Designing a minibinder against a DUF2240 family protein

The target, a DUF2240 family protein from Thermoplasmata, has this sequence: MEAEARRIIASVFKKSGKKKLSSSDFFLILSMDLGWFPPAEAKKFVKWAEENNLLKKDEEDILIPTFDIKTIDIPIDFQPSMKKWKTERKPLRERILEYIEKNSNIEDIDERIKEIMEDKKIFFEVAALFVGINLNLDMGRFFSEVEQFILHEEVEGYG

The starting binder, 74 residues long, has this one: MSEREFRRERRELIKEIKLAILRLLREIFRNFRRAGNREERRRLQERFERSFDRLRDAAEDAQRFFRELRRERQ

Backbone model:
């Protein structure tokens, strides 16, 4: 999955001829110039790529690859397998938990998060951020997603 | 005020409190990444926990106040 994503990203930047792209230009190239993603799916792909450290976004919504696109071999007839990019995204809490587990040696992460939830009377996603920060992990990638989770919690069927 | 409006206002207040907590956590995270040593990080963690507890207490007081308003109408 990451190897295909690197090819997708490299294709976009090579098509543009630029080293940096606004999110809107990135979406446009994916959906119009390459024709691989509808706009909604292009947005989901970018979000997934950020979460997997393949793209980074600055404060001005500018996207930069985290790898050297020139090292990526892209076959002339390359086309991504679009079915897997449409909707397969793990829940936010699972992604945060996996990130902490991969980047720490602590085995009782779930129990530590639950302790913080009960002690501080807060929900899982914020407690998980708190745990990761205390472990000196780079939790910056998750703050915007937790914010969106809070803003849309009631819309996504909770209750 | 209708019961539906009351629930919506409560939910909006809770969301604002959650966002305030998240903003505090983001600021502590940024300071944590700039800290140059373990002692400075420990001091920041202690300040964060105190600030976090105060914000949580304020949130609980706001929720209690809102619950009292609902009872007075019923």
């Amino acid at each position: 999955m990451e190897a295909e994503a690197r090819r997708i990203i490299a294709s976009v930047f090579k098509k543009s001829g630029k080293k940096k792209l606004s999110s809107s230009d990135f979406f446009l190239i994916l959906s119009m110039d390459l024709g691989w993603f509808p706009p909604a799916e292009a947005k989901k792909f970018v979000k997934w790529a950020e979460e997997n450290n393949l793209l980074k976004k600055d404060e001005e919504d500018i996207l930069i690859p985290t790898f050297d696109i020139k090292t990526i071999d892209i076959p002339i007839d390359f086309q991504p397998s679009m079915k897997k990019w449409k909707t397969e995204r793990k829940p936010l809490r699972e992604r945060i938990l996996e990130y902490i587990e991969k980047n720490s040696n602590i085995e009782d992460i779930d129990e530590r998060i639950k302790e913080i939830m009960e002690d501080k009377k807060i929900f899982f996603e914020v407690a998980a951020l708190f745990v990761g920060i205390n472990l000196n992990l780079d939790m910056g990638r998750f703050f915007s997603e937790v914010e969106q989770f809070i803003l849309h919690e009631e819309v996504e069927g909770y209750g | 005020m209708s019961e539906r409006e009351f629930r919506r206002e409560r939910r909006e207040l809770i969301k604002e409190i959650k966002l305030a907590i998240l903003r505090l956590l983001r600021e502590i995270f940024r300071n944590f990444r700039r800290a140059g040593n373990r002692e400075e990080r420990r001091r920041l963690q202690e300040r964060f926990e105190r600030s976090f507890d105060r914000l949580r207490d304020a949130a609980e007081d706001a929720q209690r106040f809102f619950r009292e308003l609902r009872r007075e109408r019923q």

The site is a largely helical surface with a hydrophobic middle, formed by target residues including V126, F130, I133, F143, V146, I150 and L151. Charged target residues such as K120, D138, E147 and E153 border it. The binder lays L19, L22, L25 and F29 of its first helix along this surface, while its second helix passes target K120 and F130. All structures and binding outcomes here come from computation, and none has been measured.

Each variant is made from the running best, initially the starting binder, and compared with it. Replacements are always in the binder.

1. What happens when L22→F is combined with R33→D? The variant is predicted to bind more weakly. It has no reliable pose, so only the old contacts can guide us. Binder L22 sits among target F143, V146, E147 and I150, where a rigid ring may be too bulky. Binder R33 grazes target D138, which an aspartate could repel. Either replacement could be responsible.

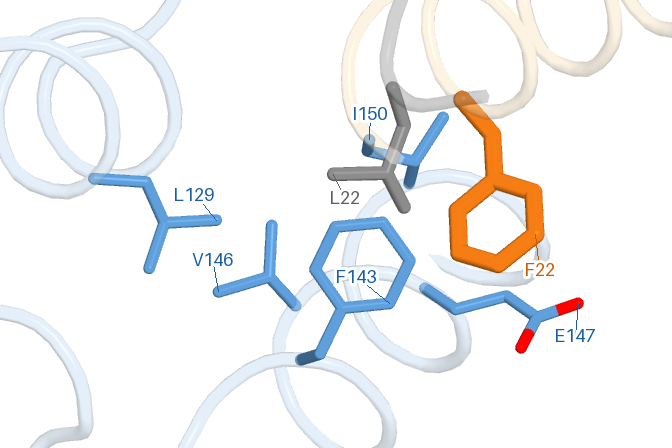
L22→F near target F143, V146, E147 and I150, with the old side chain gray, the new one orange and target residues blue. In every panel, a dashed line is a polar contact in that particular model; the text counts only contacts that most of the models share.

2. How does the binder fare with R26→L and R41→T? Computed binding goes down, and the variant cannot be placed with confidence. In the starting binder, R26 rests against target F143 and R41 only brushes target N136. Removing two positive charges near an acidic surface might cost some attraction, but these sparse contacts do not settle the cause.

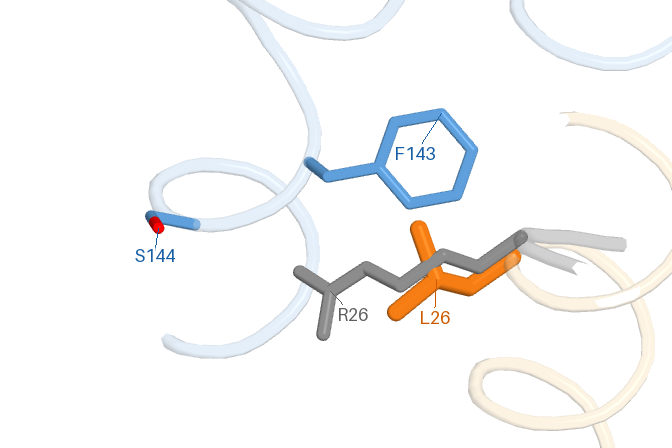
R26→L beside target F143 and S144.

3. What do K15→R and L19→E do together? The pair is predicted to destabilize the complex, and no dependable pose emerges. Binder K15 originally hydrogen-bonds to the backbone of target L151, while binder L19 lies against target I150 and L151. Arginine keeps lysine's charge, whereas glutamate brings a negative charge to a greasy patch, making L19→E the likelier culprit.

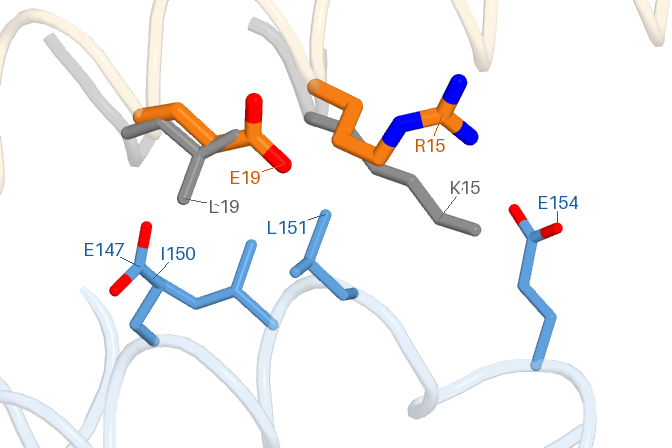
K15→R and L19→E, overlaid on the earlier design's pose, with target E147, I150, L151 and E154.

4. What is the effect of L25→E with F52→Y? It is predicted to be strongly deleterious, leaving the pose uncertain. Binder L25 is surrounded by target V126, L129, F130, I133 and F143, all hydrophobic. Burying a carboxylate there would strip away its water without supplying a partner. That seems a greater cost than adding a hydroxyl to binder F52 beside target K120, though the two are not tested apart.

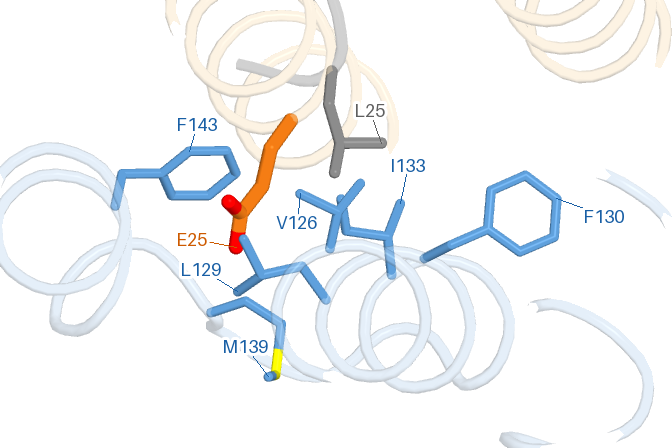
L25→E, overlaid on the earlier design's pose, among target V126, L129, F130, I133 and F143.

5. Where do K15→H, L22→A and R41→I lead? The predicted effect is negative, again without a trustworthy pose. Alanine probably leaves a gap where binder L22 meets target F143, V146 and I150. Histidine may not reach the target backbone as K15 does, and the loss of R41, however peripheral, cannot be ruled out as a cause.

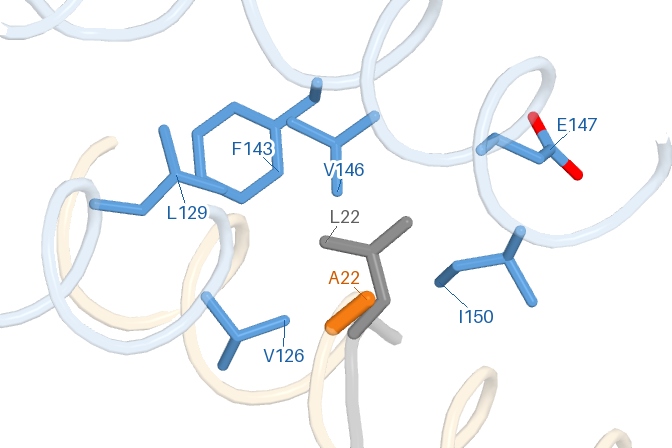
L22→A, overlaid on the earlier design's pose, facing target F143, V146, E147 and I150.

6. Do R11→K and D53→Y change anything? They are predicted to be neutral. Binder K11 touches target E154, where the arginine had no stable partner. On the second helix, Y53 hydrogen-bonds to target K120 in place of the aspartate's salt bridge. These exposed edges appear to accept more than one polar arrangement.

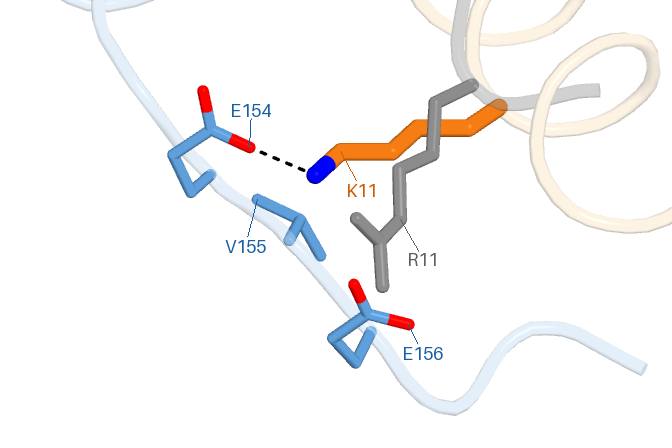
R11→K near target E154, V155 and E156.

7. What about L13→I with Q45→I? Computed binding stays about level. Binder position 13 makes no lasting contact with either side chain. Binder I45 gives up glutamine's hydrogen bond to target N134 and leans on target F130 instead, while binder R56 loses touch with target K121. The new hydrophobic contact may simply offset the losses.

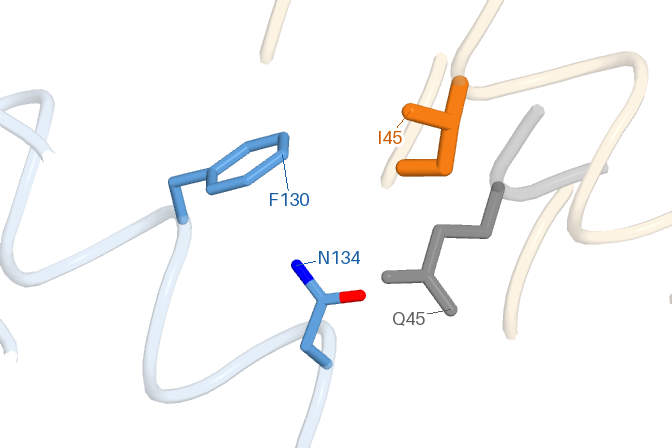
Q45→I beside target F130 and N134.

8. How does the complex respond to K18→N and Q45→N? The variant is predicted to bind more tightly and becomes the running best, carrying both replacements forward. Binder K18 touched target F123 and I150 and formed a salt bridge with E153. The shorter N18 gives up that bridge, but nestles among target I122, F123, V126 and I150 and hydrogen-bonds to the F123 backbone. Binder I14 now meets F123 too. Binder N45 loses the hydrogen bond to target N134 and keeps only glancing contacts, so the gain plausibly comes from N18, a compact amide whose polarity is satisfied by the target's main chain.

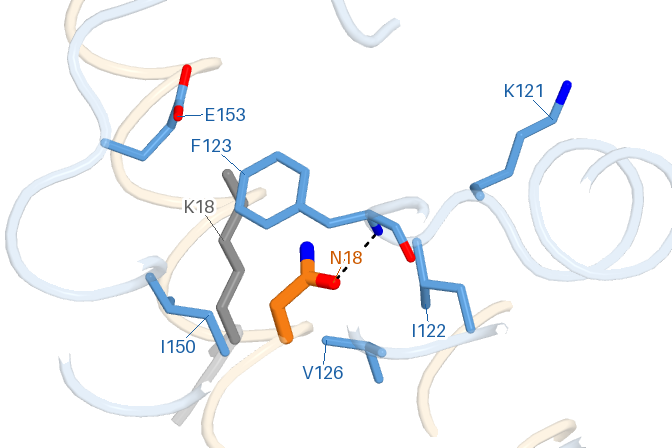
K18→N with target I122, F123, V126, I150 and E153.

9. What follows from R26→I and F48→W? The predicted effect is negligible. In the running best, binder R26 has a salt bridge to target E147. Isoleucine drops it but stays against target F143, and binder W48 loses the contact that F48 made with target F130. Binder L22 slips off F143 and F29 off M139, while binder R56 pairs with target D119, which also lies close to the like-charged D53. Neither the E147 bridge nor the F48 contact looks essential.

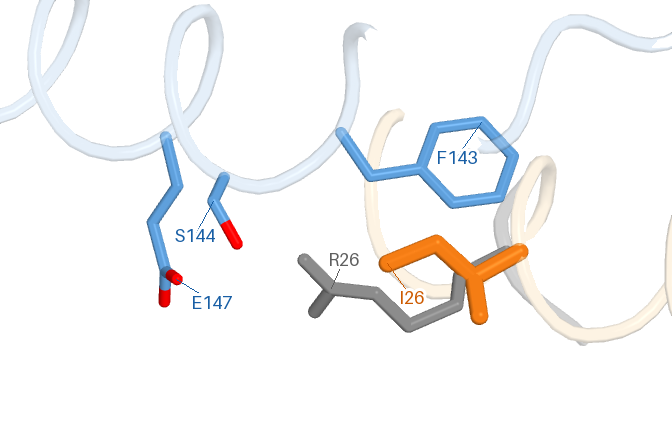
R26→I near target F143, S144 and E147.

10. How do L19→Q and F48→S compare with the running best? They are predicted to leave the complex about as stable. Binder Q19 keeps target I150 but lets go of L151, and S48 scarcely reaches target F130. Binder R56 and D53 again approach target D119. Since an uncharged amide is tolerated at position 19, the trouble in variant 3 may have been glutamate's charge, although the surrounding sequence differs.

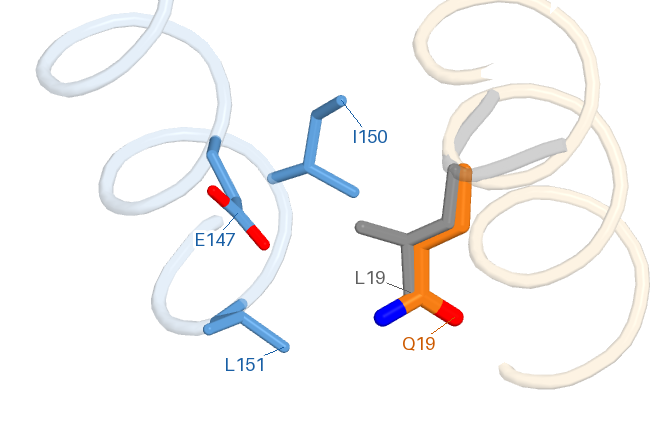
L19→Q with target E147, I150 and L151.

11. What comes of I21→F together with F29→N? Computed binding goes up, and this variant is the new running best. Binder I21 hardly reached target I122 and V126, whereas the longer F21 lies against target K120 and I122. Binder N29 retains the old ring's contacts with target I133, M139 and F143, loses G140, and adds hydrogen bonds to D138 and the M139 backbone. Meanwhile binder F48 and E49 leave target F130, and E49 loses its salt bridge to K120. Better filling at 21 and polar pairing with a target loop at 29 could both contribute.

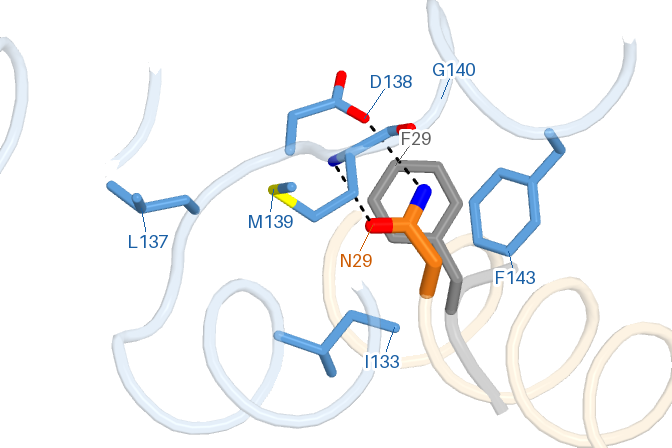
F29→N among target I133, D138, M139 and F143.

12. What is the result of I17→E and L22→V? The combination is predicted to be neutral. Binder position 17 stays clear of the target. The smaller V22 loses target F143, V146 and I150, keeps E147 and picks up V126. Other binder residues seem to compensate, as L19 reaches target E147, L25 reaches L129 and F48 returns to F130.

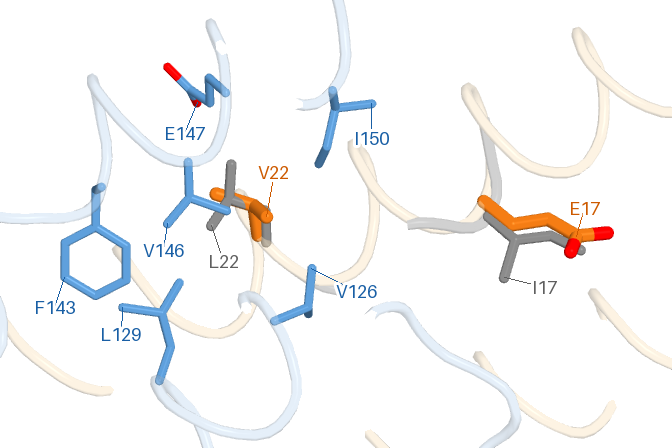
L22→V and I17→E, with target V126, F143, V146, E147 and I150.

13. And if L22→V is paired with R33→Q? Predicted binding is essentially unchanged. Binder V22 again touches target V126 and E147, with L19 extending to E147, and Q33 rests on target D138 as the arginine did. Together with the phenylalanine and alanine variants, this suggests that position 22 suits a medium aliphatic side chain, though those were tried in the starting binder alongside other replacements.

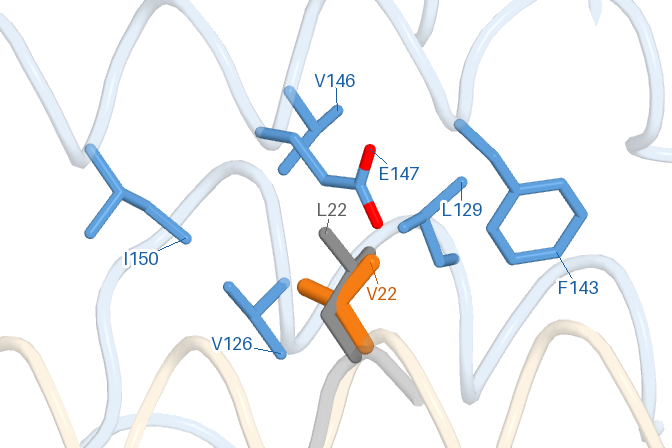
L22→V facing target V126, F143, V146, E147 and I150.

14. What do K15→R, R33→Q and F52→L bring? They are predicted to stabilize the complex, and all three enter the running best. Binder K15 by now only leans on target I150. R15 keeps that contact and hydrogen-bonds to the backbones of target I150 and E153, as suits a guanidinium group with several donors. Binder L52 stays on target F130 but leaves K120, which forms a salt bridge with binder D53. Q33 still touches target D138 and made no evident difference in variant 13, so R15 or L52 is the likelier source. The return of K15→R also strengthens the case against L19→E in variant 3.

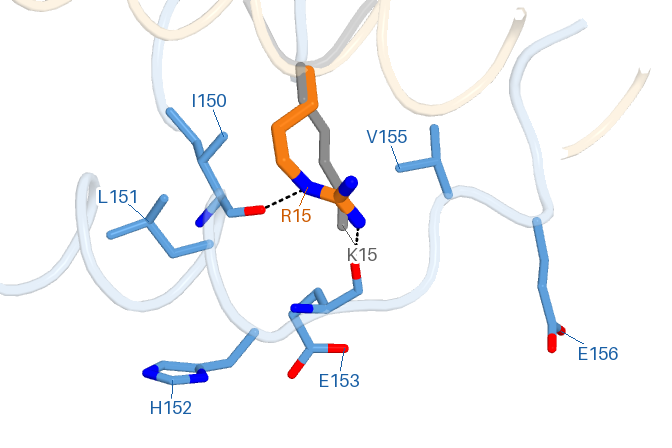
K15→R near target I150, L151, H152 and E153.

15. Do S2→T and E12→R matter? Computed binding holds roughly steady. Neither binder position, one in the opening loop and one in the first helix, engages the target before or after. Binder R15 loses its hydrogen bond to the target I150 backbone, so that particular bond seems dispensable.

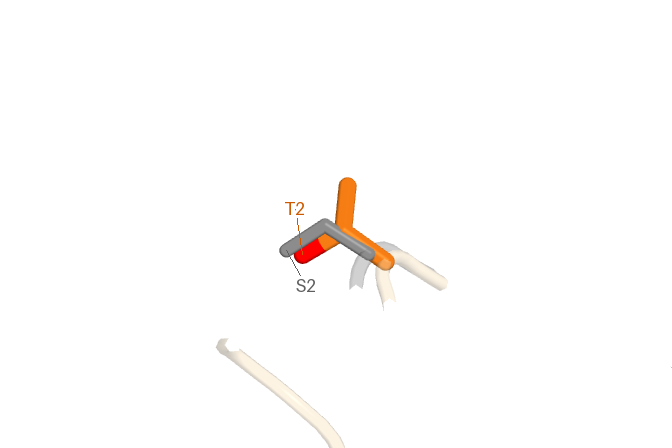
S2→T, with no target residue close enough to be drawn.

16. How do F21→Y and R26→T play out? The pair is predicted to be beneficial, and the variant takes over as the running best. Binder Y21 touches target K120 and I122 just as phenylalanine did. Binder T26 stays on target F143 but gives up the salt bridge to E147. Elsewhere, binder L25 leaves F143, and binder D53 and R56 disengage from K120. Tyrosine's hydroxyl may suit a partly exposed edge, but the contacts show only losses and do not explain the gain.

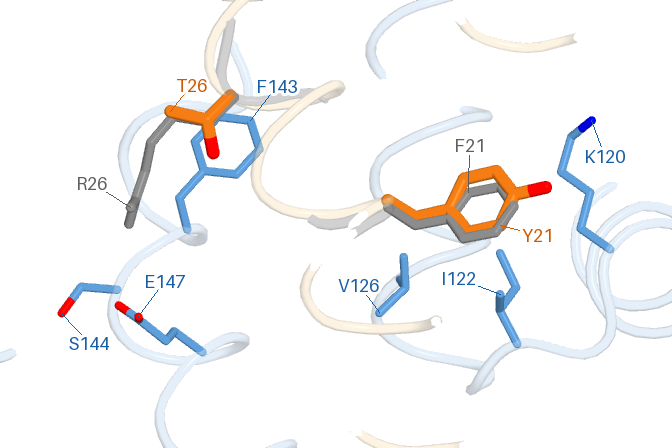
F21→Y and R26→T with target K120, I122, F143 and E147.

Variant 16 is the best design overall. It carries K15→R, K18→N, I21→Y, R26→T, F29→N, R33→Q, Q45→N and F52→L, has a confidently modelled interface, and is predicted to bind far more tightly than the starting binder.

Its sequence is: MSEREFRRERRELIREINLAYLRLLTEINRNFQRAGNREERRRLNERFERSLDRLRDAAEDAQRFFRELRRERQ

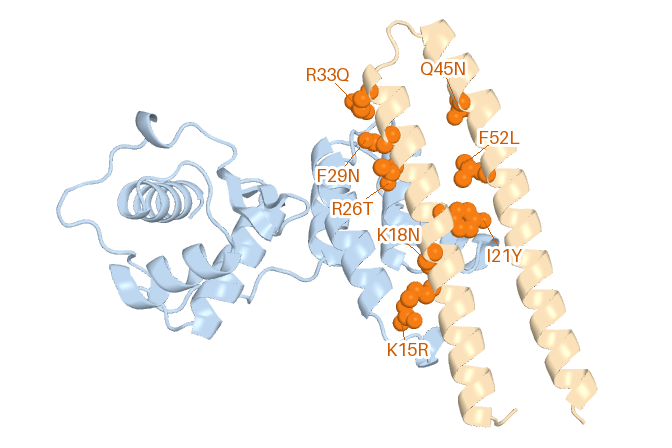
The whole final complex, with the target pale blue, the binder pale orange and side chains that differ from the start as orange spheres.

What does this target want from a binder? The predictions favor one main helix with a hydrophobic center: leucine at 25 against target F130 and I133, leucine or valine at 22 near E147, and an uncharged residue at 19 against I150. Around that center, they favor side chains that hydrogen-bond to the target's backbone, namely arginine at 15 toward I150 and E153, asparagine at 18 toward F123, and asparagine at 29 toward M139. An aromatic ring at 21 covers target K120 and I122, threonine serves at 26 beside F143, and leucine at 52 supports F130 from the second helix.

Because the replacements come in groups, each preference is an inference. The predictions argue against acidic residues at 19 and especially 25, and against a very small or bulky residue at 22. Salt bridges at the rim often prove expendable, so the predictions favor close fit and satisfied hydrogen bonds over preserving every charge pair.